The target is a bacterial type II toxin-antitoxin system RelE/ParE family toxin.

Target sequence: MQVTIQLLSSAINDLLDARRFYEQQRNGLGAYFFDSIFADIDKLTLYAGCHPKYFGYYRMLAKKFPYAIYYKMNDTSVAVVWRILDMRRSPYKIKQLLP

Starting antibody Fv, numbered sequentially along each chain: VH: EVQLVQSGAEVKKPGSSVKVSCKASGGSFSDYAISWVRQAPGQGLEWMGGIEPVLDAANYAQKFQGRVTITADESTSTAYMELSSLRSEDTAVYYCARDEYGGGEPDIWGQGTLVTVSS VL: NFMLTQPHSVSESPGKTVTISCTRSSGNIDLDAVYWYQQRPGSAPTTVIYRDDNRPSGVPDRFSGSIDSSSNSASLTISGLKTEDEADYYCQSLDQSLERAVFGGGTKLTVL

Backbone model:
């Protein structure tokens, strides 16, 4: 049985902020960031629940960008993505963003 | 830019312990993870373990579980690797490296520390 | 746990192209980023490819990385071989579930 993925508004806002950041660096980089992170998120349909926990959240590392996807399992069937954050931020700041 | 500077070469007797230091300069230490990798003469690179200093979260390769301790001192930007119950097979060059957990920068390696275990 | 398998050695003439493979024993190669390191005799390793196919500043564009999902492998390709490319090359990936780094066994490149 495959896992259903839900993104909270906080995670969607994280993606929009990061897309804008990368698009300002180079035309088209924001779109590439989006496509890459959604490909990583799609991995949760098969691998949700297999990642280590930090601050009470599962943490999946993005492949192409220095970002982490923080999620919780509603049960064994739904992964709820809470934040998508830049790993180059201090871990203390990341902890503050995860209630 | 950021450099990792390791402590000097050591000669040890079997059964003793060694503690190698790795000091980061020219950048923040707390925002990265540090890995320890060794290389026996004529052999390949072997990951021993690593630490995320702010999380105080160390992970070790199964082979070294119970013999290796990795720590960090954020105030001095220094990581340490201690290997106990040394054997002749532990003779190697020990490297520290900045571990990229999804970071955007390539790994940075220390110069290496030769540890020789001889009776 | 998984292993990364590399050929023990490869050789090729200056100006030619060589490809060094790195095959993952279990799990999908696409799940985790692959890194490549060059180590010249007597020196610490240096990164030549990060996150599958990116080159650090200062690494010549004749170095390239790629992923082949069908063979569950990564490859380092060096075109226009120069004698200075003679070194040991290691691939590395991460086991995200255990947060443990996995290195390949290394490949000795000889430029004849």
């Amino acid at each position: 049985m495959q896992v259903t993925i839900q993104l909270l508004s906080s995670a969607i806002n994280d993606l929009l902020d990061a897309r804008r950041f990368y698009e300002q660096q180079r035309n088209g980089l924001g779109a590439y960031f989006f496509d890459s992170i959604f490909a990583d998120i799609d991995k949760l349909t098969l691998y949700a629940g297999c990642h280590p926990k930090y601050f009470g959240y599962y943490r999946m590392l993005a492949k192409k960008f220095p970002y982490a996807i923080y999620y919780k399992m509603n049960d064994t069937s739904v992964a709820v993505v809470w934040r998508i954050l830049d790993m180059r931020r201090s871990p203390y700041k990341i902890k503050q963003l995860l209630p | 830019e950021v450099q990792l500077v390791q402590s000097g070469a050591e000669v040890k007797k079997p059964g003793s312990s060694v503690k190698v230091s790795c000091k980061a300069s020219g950048g923040s230490f707390s925002d990265y993870a540090i890995s320890w990798v060794r290389q026996a003469p004529g052999q390949g690179l072997e990951w021993m373990g690593g630490i995320e200093p702010v999380l105080d979260a160390a992970n070790y390769a199964q082979k070294f579980q119970g013999r290796v301790t990795i720590t960090a001192d954020e105030s001095t930007s220094t990581a340490y690797m201690e290997l106990s119950s040394l054997r002749s097979e532990d003779t190697a060059v020990y490297y520290c490296a900045r571990d990229e957990y999804g970071g955007g920068e390539p790994d940075i390696w220390g110069q290496g520390t030769l540890v020789t275990v001889s009776s | 746990n998984f292993m990364l398998t590399q050929p023990h050695s490869v050789s090729e003439s200056p100006g030619k192209t060589v490809t060094i493979s790195c095959t993952r024993s279990s799990g999908n190669i696409d799940l985790d980023a692959v890194y490549w390191y060059q180590q010249r005799p007597g020196s610490a390793p240096t990164t030549v490819i990060y996150r599958d196919d990116n080159r650090p500043s200062g690494v010549p564009d004749r170095f390239s990385g790629s992923i082949d999902s069908s063979s569950n492998s990564a490859s380092l390709t060096i075109s226009g071989l120069k004698t200075e490319d003679e070194a040991d090359y290691y691939c590395q990936s991460l086991d995200q579930s255990l947060e443990r780094a996995v290195f390949g066994g290394g490949t000795k490149l000889t430029v004849l």

All structures and binding effects here are computed predictions, and nothing has been measured.

What is your verdict on heavy Gly104Tyr + light Arg51Met: a help, a hindrance, or neither for binding? A predicted hindrance. Light Arg51 hydrogen-bonds to the backbone of target Ala62 and Lys63, which methionine's side chain cannot do, while heavy Gly104 only grazes target Pro66. The mutant cannot be placed reliably, so blaming those bonds is an inference. The starting design remains the parent sequence.

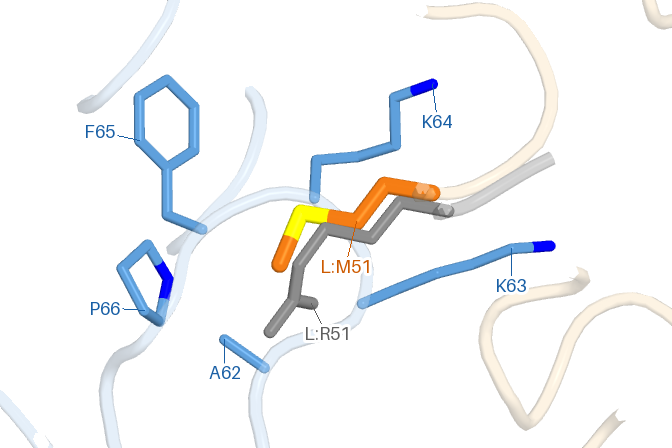
Light Arg51Met beside target Ala62 through Pro66, with the old side chain gray, the new one orange and the target's residues blue. Here and below, any dashes link polar atoms that lie close in one sampled model; the text goes by what most predictions agree on, which may be fewer bonds.

Does the light Ile29Glu + Leu31Met + Arg51Glu mutant lose affinity? Yes, predicted affinity falls sharply. In the parent sequence, light Leu31 rests on target Lys43 and Tyr47, and light Ile29 and Arg51 lie by target Lys63. No trustworthy pose emerges, but glutamate could not donate the arginine's hydrogen bonds, however attractive the nearby lysines look.

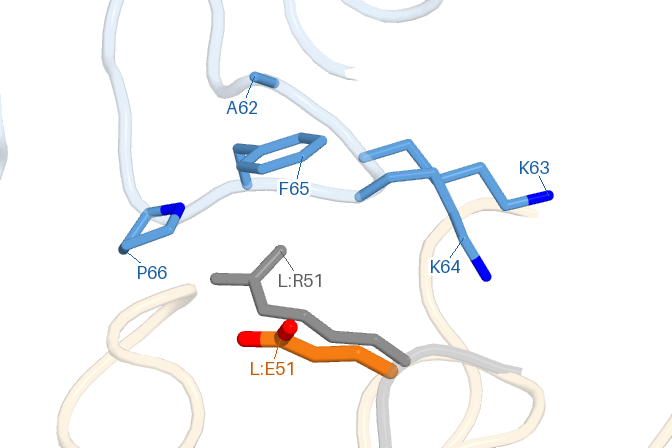
Light Arg51Glu, overlaid on the parent's pose, beside target Ala62 through Pro66.

Is binding worse or better with heavy Asp31Tyr + light Gln96Tyr + light Ser97Ile? Better, by prediction. Heavy Tyr31 settles against target Ser90 and Pro91, and light Ile97 against target Tyr47 and Cys50, where their predecessors made little contact. This added packing may outweigh a loss at light 96, which still touches target Leu61 but no longer bonds to its backbone. This mutant becomes the parent sequence.

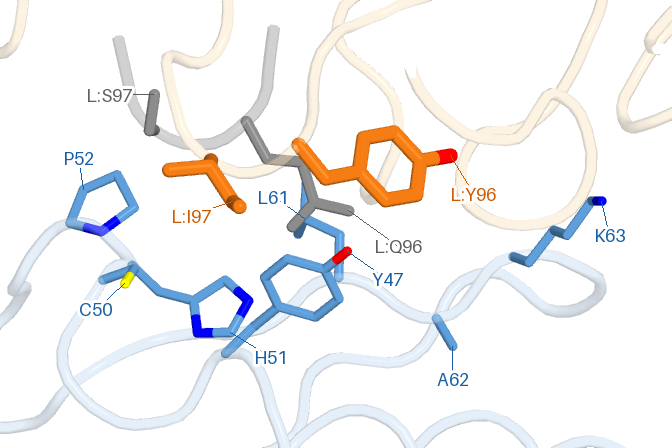
Light Gln96Tyr + Ser97Ile near target Tyr47, Cys50 and Leu61.

Does light Leu31Trp + Arg51Leu + Tyr96Val still hold onto the target as well as before? No, it is expected to hold less well. Light Trp31 and Val96 keep their predecessors' contacts. Light Leu51, however, gives up the bonds to the backbone of target Ala62 and Lys63 and the packing against Lys64, making it the likeliest cause.

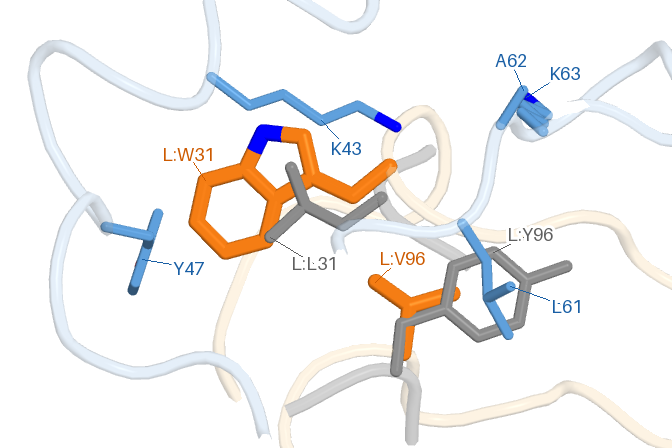
Light Leu31Trp + Tyr96Val near target Lys43, Tyr47 and Leu61.

Would you call light Arg51His + Asp52Glu a help or a hindrance? A hindrance to modelled binding. Light Glu52 keeps the salt bridge to target Lys63 and adds one to Lys64, though light Asp53 loses its own. Light His51 still leans on target Lys64 but makes none of the arginine's hydrogen bonds, perhaps for lack of reach.

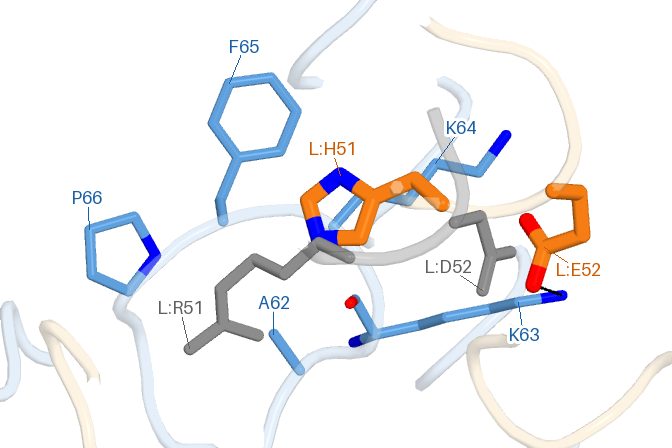
Light Arg51His + Asp52Glu beside target Ala62 through Pro66.

Does heavy Tyr31Asn + light Tyr96Glu's amide counterpart, Tyr96Gln, lose affinity? No, predicted affinity rises greatly. Heavy Asn31 trades ring packing for a hydrogen bond to the backbone of target Arg88. The restored light Gln96 bonds to the backbone of target Leu61 and lies against His51. Amides seem to suit these exposed stretches of backbone, though neither mutation can claim the gain alone. Both join light Ile97 in the parent sequence.

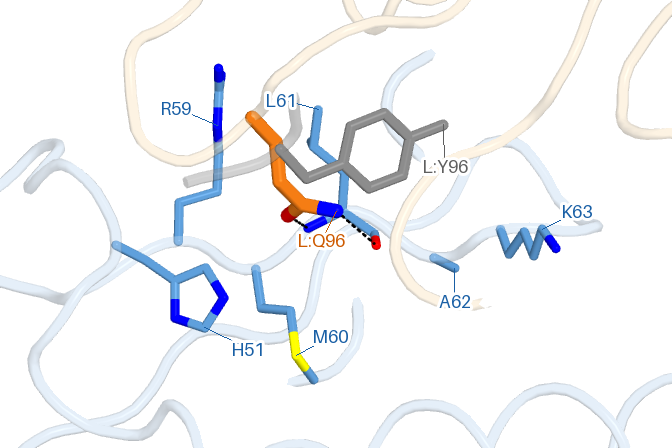
Light Tyr96Gln near target His51 and Arg59 through Lys63.

Is binding worse or better with light Ala33Asp + Asp52Arg + Ile97Val? Far worse, as computed, and without a dependable pose. Light Asp52 pairs with target Lys63, so arginine there probably turns attraction into repulsion. Light Ala33 also borders that lysine, and valine shortens light 97 where it meets target Tyr47.

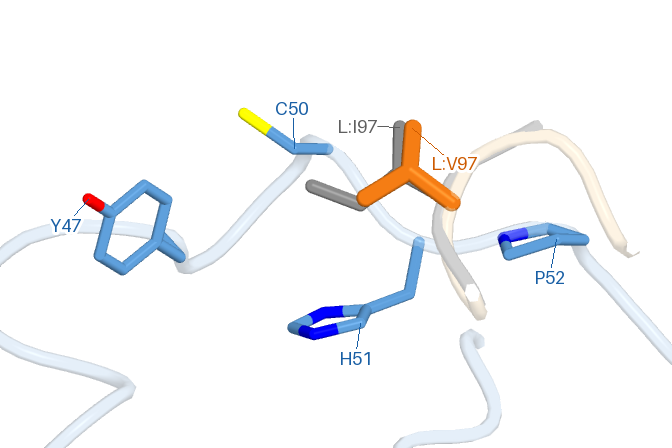
Light Ile97Val, overlaid on the parent's pose, near target Tyr47 and Cys50.

Does light Asp32Thr + Ile97Val hold on as well as the parent sequence? No, its predicted hold is much weaker. Light Val97 reaches target Cys50 but no longer Tyr47, and neighbouring light Gln96 loses its bond to target Leu61. Light 32 only brushes target Lys63 either way, although removing a negative charge there may also matter.

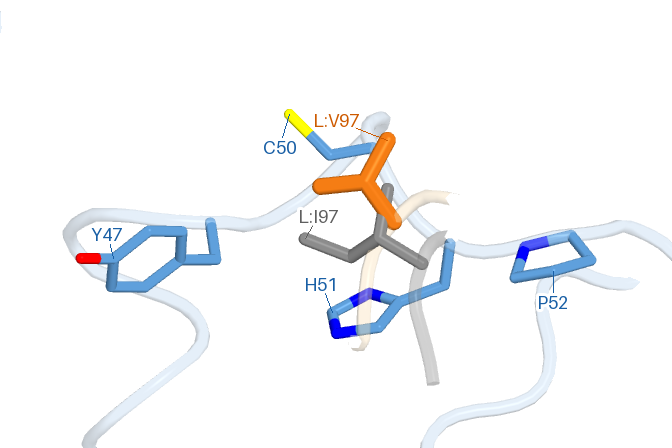
Light Ile97Val near target Tyr47 and Cys50 through Pro52.

How do you judge light Gln96Tyr + Glu99Asn: help, hindrance, or neither? A large predicted hindrance. Light Glu99 forms a salt bridge with target Arg59, hydrogen-bonds to Tyr54 and lies against Pro52. The shorter, neutral asparagine hardly reaches this patch, and light Tyr96 loses the bond to target Leu61, so the loop appears to lose both polar anchors.

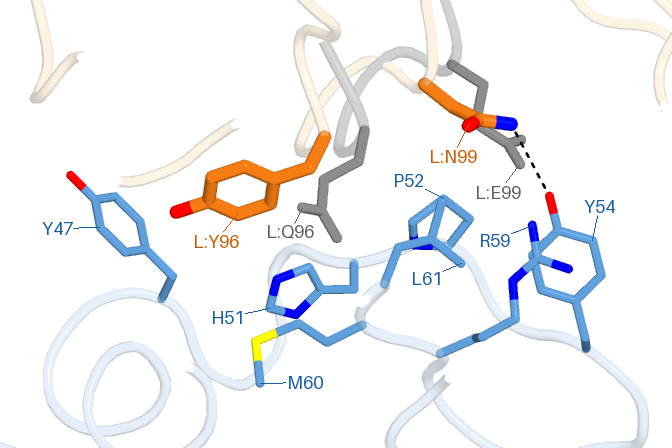
Light Gln96Tyr + Glu99Asn near target Pro52, Tyr54, Arg59 and Leu61.

Does heavy Gly103Leu + light Arg51Glu cost affinity? Yes, the computed loss is large. Heavy Leu103 finds new hydrophobic contact with target Pro66 and Met87, but light Glu51 retains only a bond from its own backbone to target Lys64. The new packing apparently cannot repay the loss of the arginine's hydrogen bonds.

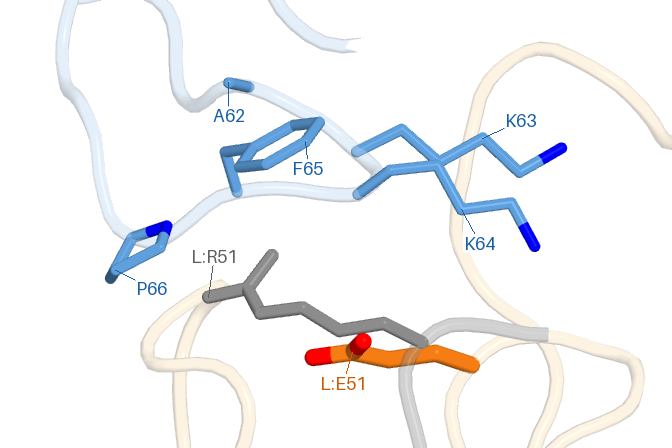
Light Arg51Glu beside target Ala62 through Pro66.

Is binding worse or better with heavy Glu52Ile + light Gln96Glu + light Ile97Ser? Much worse, the prediction says. These mutations remove an acid paired with target Arg59, the amide bonded to target Leu61 and the hydrophobic side chain against target Tyr47 and Cys50. With the mutant's placement uncertain, we cannot say which matters most.

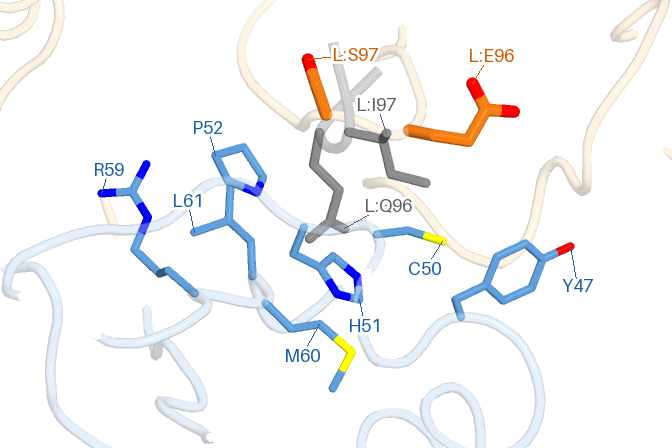
Light Gln96Glu + Ile97Ser, overlaid on the parent's pose, near target Tyr47, Cys50 and Leu61.

Does light Leu31Glu + Ala33Tyr keep its grip? No, its modelled grip is far weaker. Glutamate puts a charge where leucine lies against target Lys43 and Tyr47, and tyrosine adds bulk beside target Lys63. Lost hydrophobic packing is a plausible cause, but there is no reliable structure to confirm it.

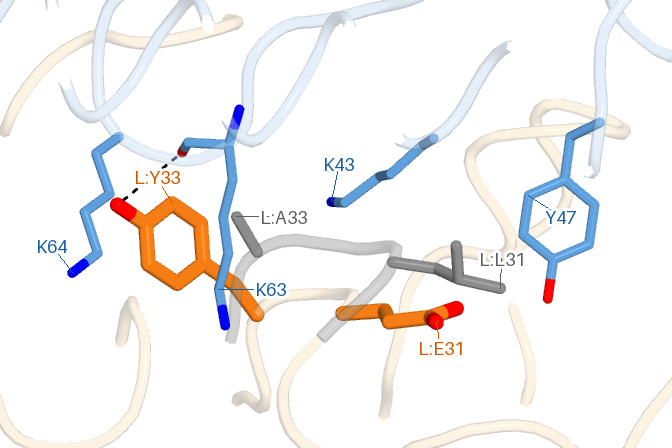
Light Leu31Glu + Ala33Tyr near target Lys43, Tyr47, Lys63 and Lys64.

Is light Asp52Gln + Ile97Trp a help, a hindrance, or neither? A severe hindrance to predicted binding. Neutral light Gln52 touches target Lys64 but forfeits the salt bridge to Lys63. Light Trp97, for all its size, keeps target Cys50 and loses Tyr47, which suggests that shape matters more than bulk here.

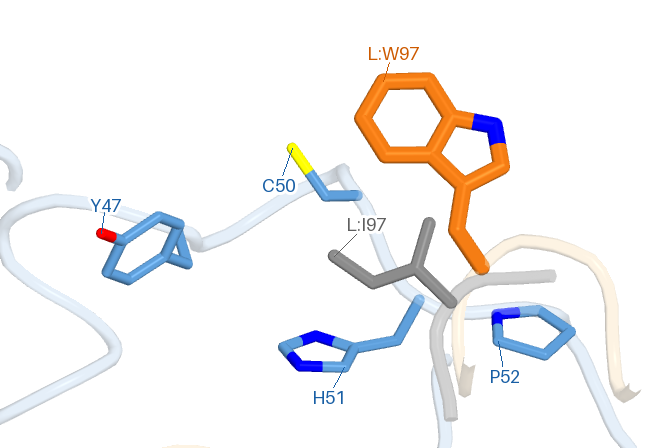
Light Ile97Trp near target Tyr47 and Cys50 through Pro52.

Does the light Gln96Ser + Glu99Gly mutant lose affinity? Yes, it is predicted to lose a great deal. Serine seems too short to bond to target Leu61, and glycine has no side chain to offer target Tyr54 or Arg59. Backbone bonds from light Ile29 and Asp30 also disappear.

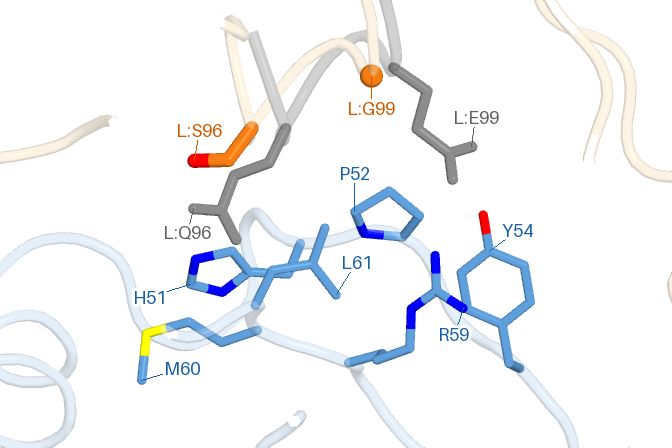
Light Gln96Ser + Glu99Gly near target His51, Tyr54, Arg59 and Leu61.

Is binding worse or better with heavy Val54Ile + heavy Leu55Tyr + light Ile97Ser? Far worse in the model. Heavy Tyr55 keeps leucine's contacts with target Tyr54, Phe55 and Pro91, but heavy Ile54 loses target Tyr92, and light Ser97 gives up the packing against target Tyr47 and Cys50. Either thinned hydrophobic patch could contribute.

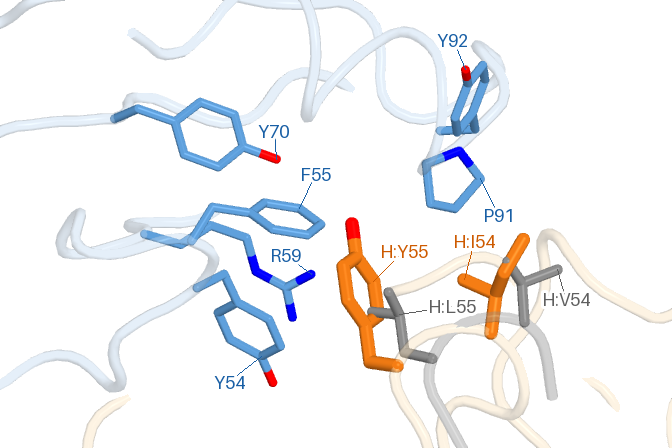
Heavy Val54Ile + Leu55Tyr near target Tyr54, Phe55, Pro91 and Tyr92.

Does heavy Gly102Val + Glu105Ala hold on as well as before? Yes, and it is predicted to hold even better. Heavy Val102 sits against target Met87, which glycine scarcely reaches, and light Arg51 shifts its bonding from the backbone of target Ala62 and Lys63 to that of Lys64. The hydrophobic contact plausibly helps. Heavy 105 has no lasting contact before or after, so its share is unexplained. Both mutations enter the parent sequence.

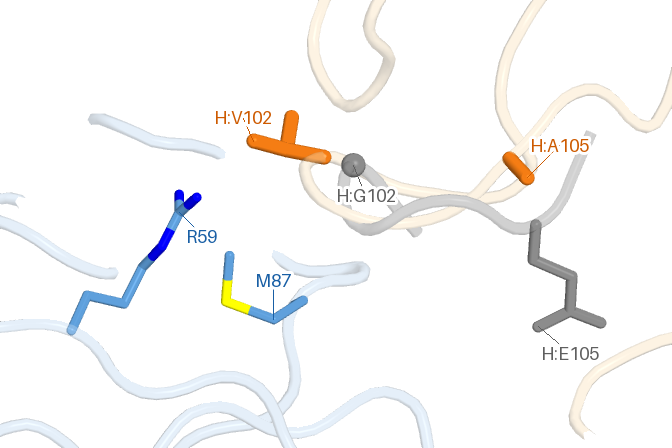
Heavy Gly102Val + Glu105Ala with target Arg59 and Met87.

What is your verdict on heavy Val54Thr + light Asp30Gln + light Asp52Pro? A major hindrance, as computed, with no credible pose. Threonine brings a hydroxyl to valine's contact with target Pro91 and Tyr92, and proline removes the charge paired with target Lys63 and Lys64. Light Asp30 bonds to target Lys43 through its own backbone, so that mutation is harder to read.

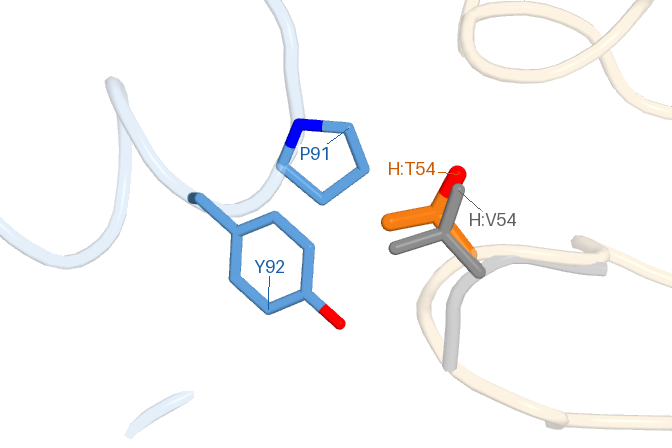
Heavy Val54Thr, overlaid on the parent's pose, beside target Pro91 and Tyr92.

Does light Ala33Trp + Arg51Asp + Asp53Tyr lose affinity? Yes, expected affinity drops steeply. Light Trp33 gains packing against target Lys63 and Lys64 and a bond to the former's backbone. Yet light Asp51 and Tyr53 disengage, surrendering the arginine's contacts and a salt bridge to target Lys64, which probably outweighs that gain.

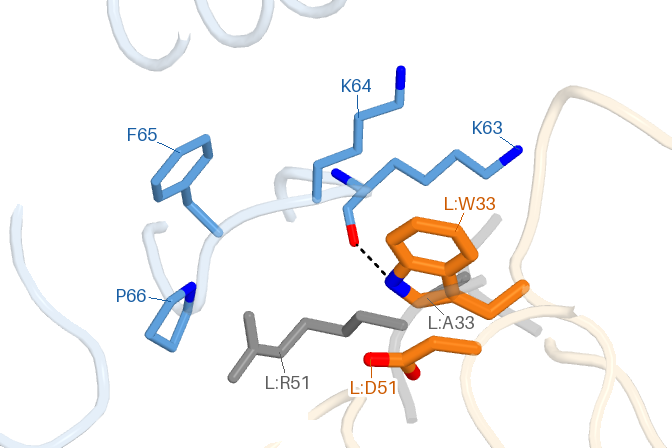
Light Ala33Trp + Arg51Asp beside target Lys63 through Pro66.

The best design overall carries heavy Asp31Asn + Gly102Val + Glu105Ala and light Ser97Ile, and is predicted to bind far better than the start.

Its sequence: VH: EVQLVQSGAEVKKPGSSVKVSCKASGGSFSNYAISWVRQAPGQGLEWMGGIEPVLDAANYAQKFQGRVTITADESTSTAYMELSSLRSEDTAVYYCARDEYVGGAPDIWGQGTLVTVSS VL: NFMLTQPHSVSESPGKTVTISCTRSSGNIDLDAVYWYQQRPGSAPTTVIYRDDNRPSGVPDRFSGSIDSSSNSASLTISGLKTEDEADYYCQSLDQILERAVFGGGTKLTVL

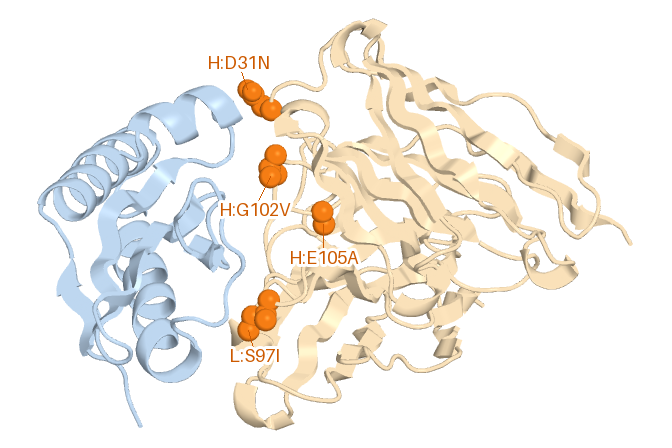
The whole final complex, with the target pale blue, the binder pale orange and side chains that differ from the start as orange spheres.

So what does this target want? Because mutations come in groups, each preference is an inference. On the light chain, the predictions favor Arg51 donating hydrogen bonds to the target backbone around Lys64, with Asp52 and Asp53 pairing with the lysines there. They also favor an amide at light 96 for the backbone of target Leu61, glutamate at light 99 for target Tyr54 and Arg59, and hydrophobic light Leu31 and Ile97 by target Tyr47 and Cys50.

On the heavy chain, they favor Asn31 for the backbone of target Arg88, Glu52 for target Arg59, and nonpolar packing elsewhere: heavy Val54 and Leu55 across target Tyr54, Phe55, Pro91 and Tyr92, and heavy Tyr101 and Val102 against target Met87. They disfavor replacing light Arg51, removing the acids at light 52 or 99, and making light Ile97 smaller or bulkier, even when new contacts appear elsewhere.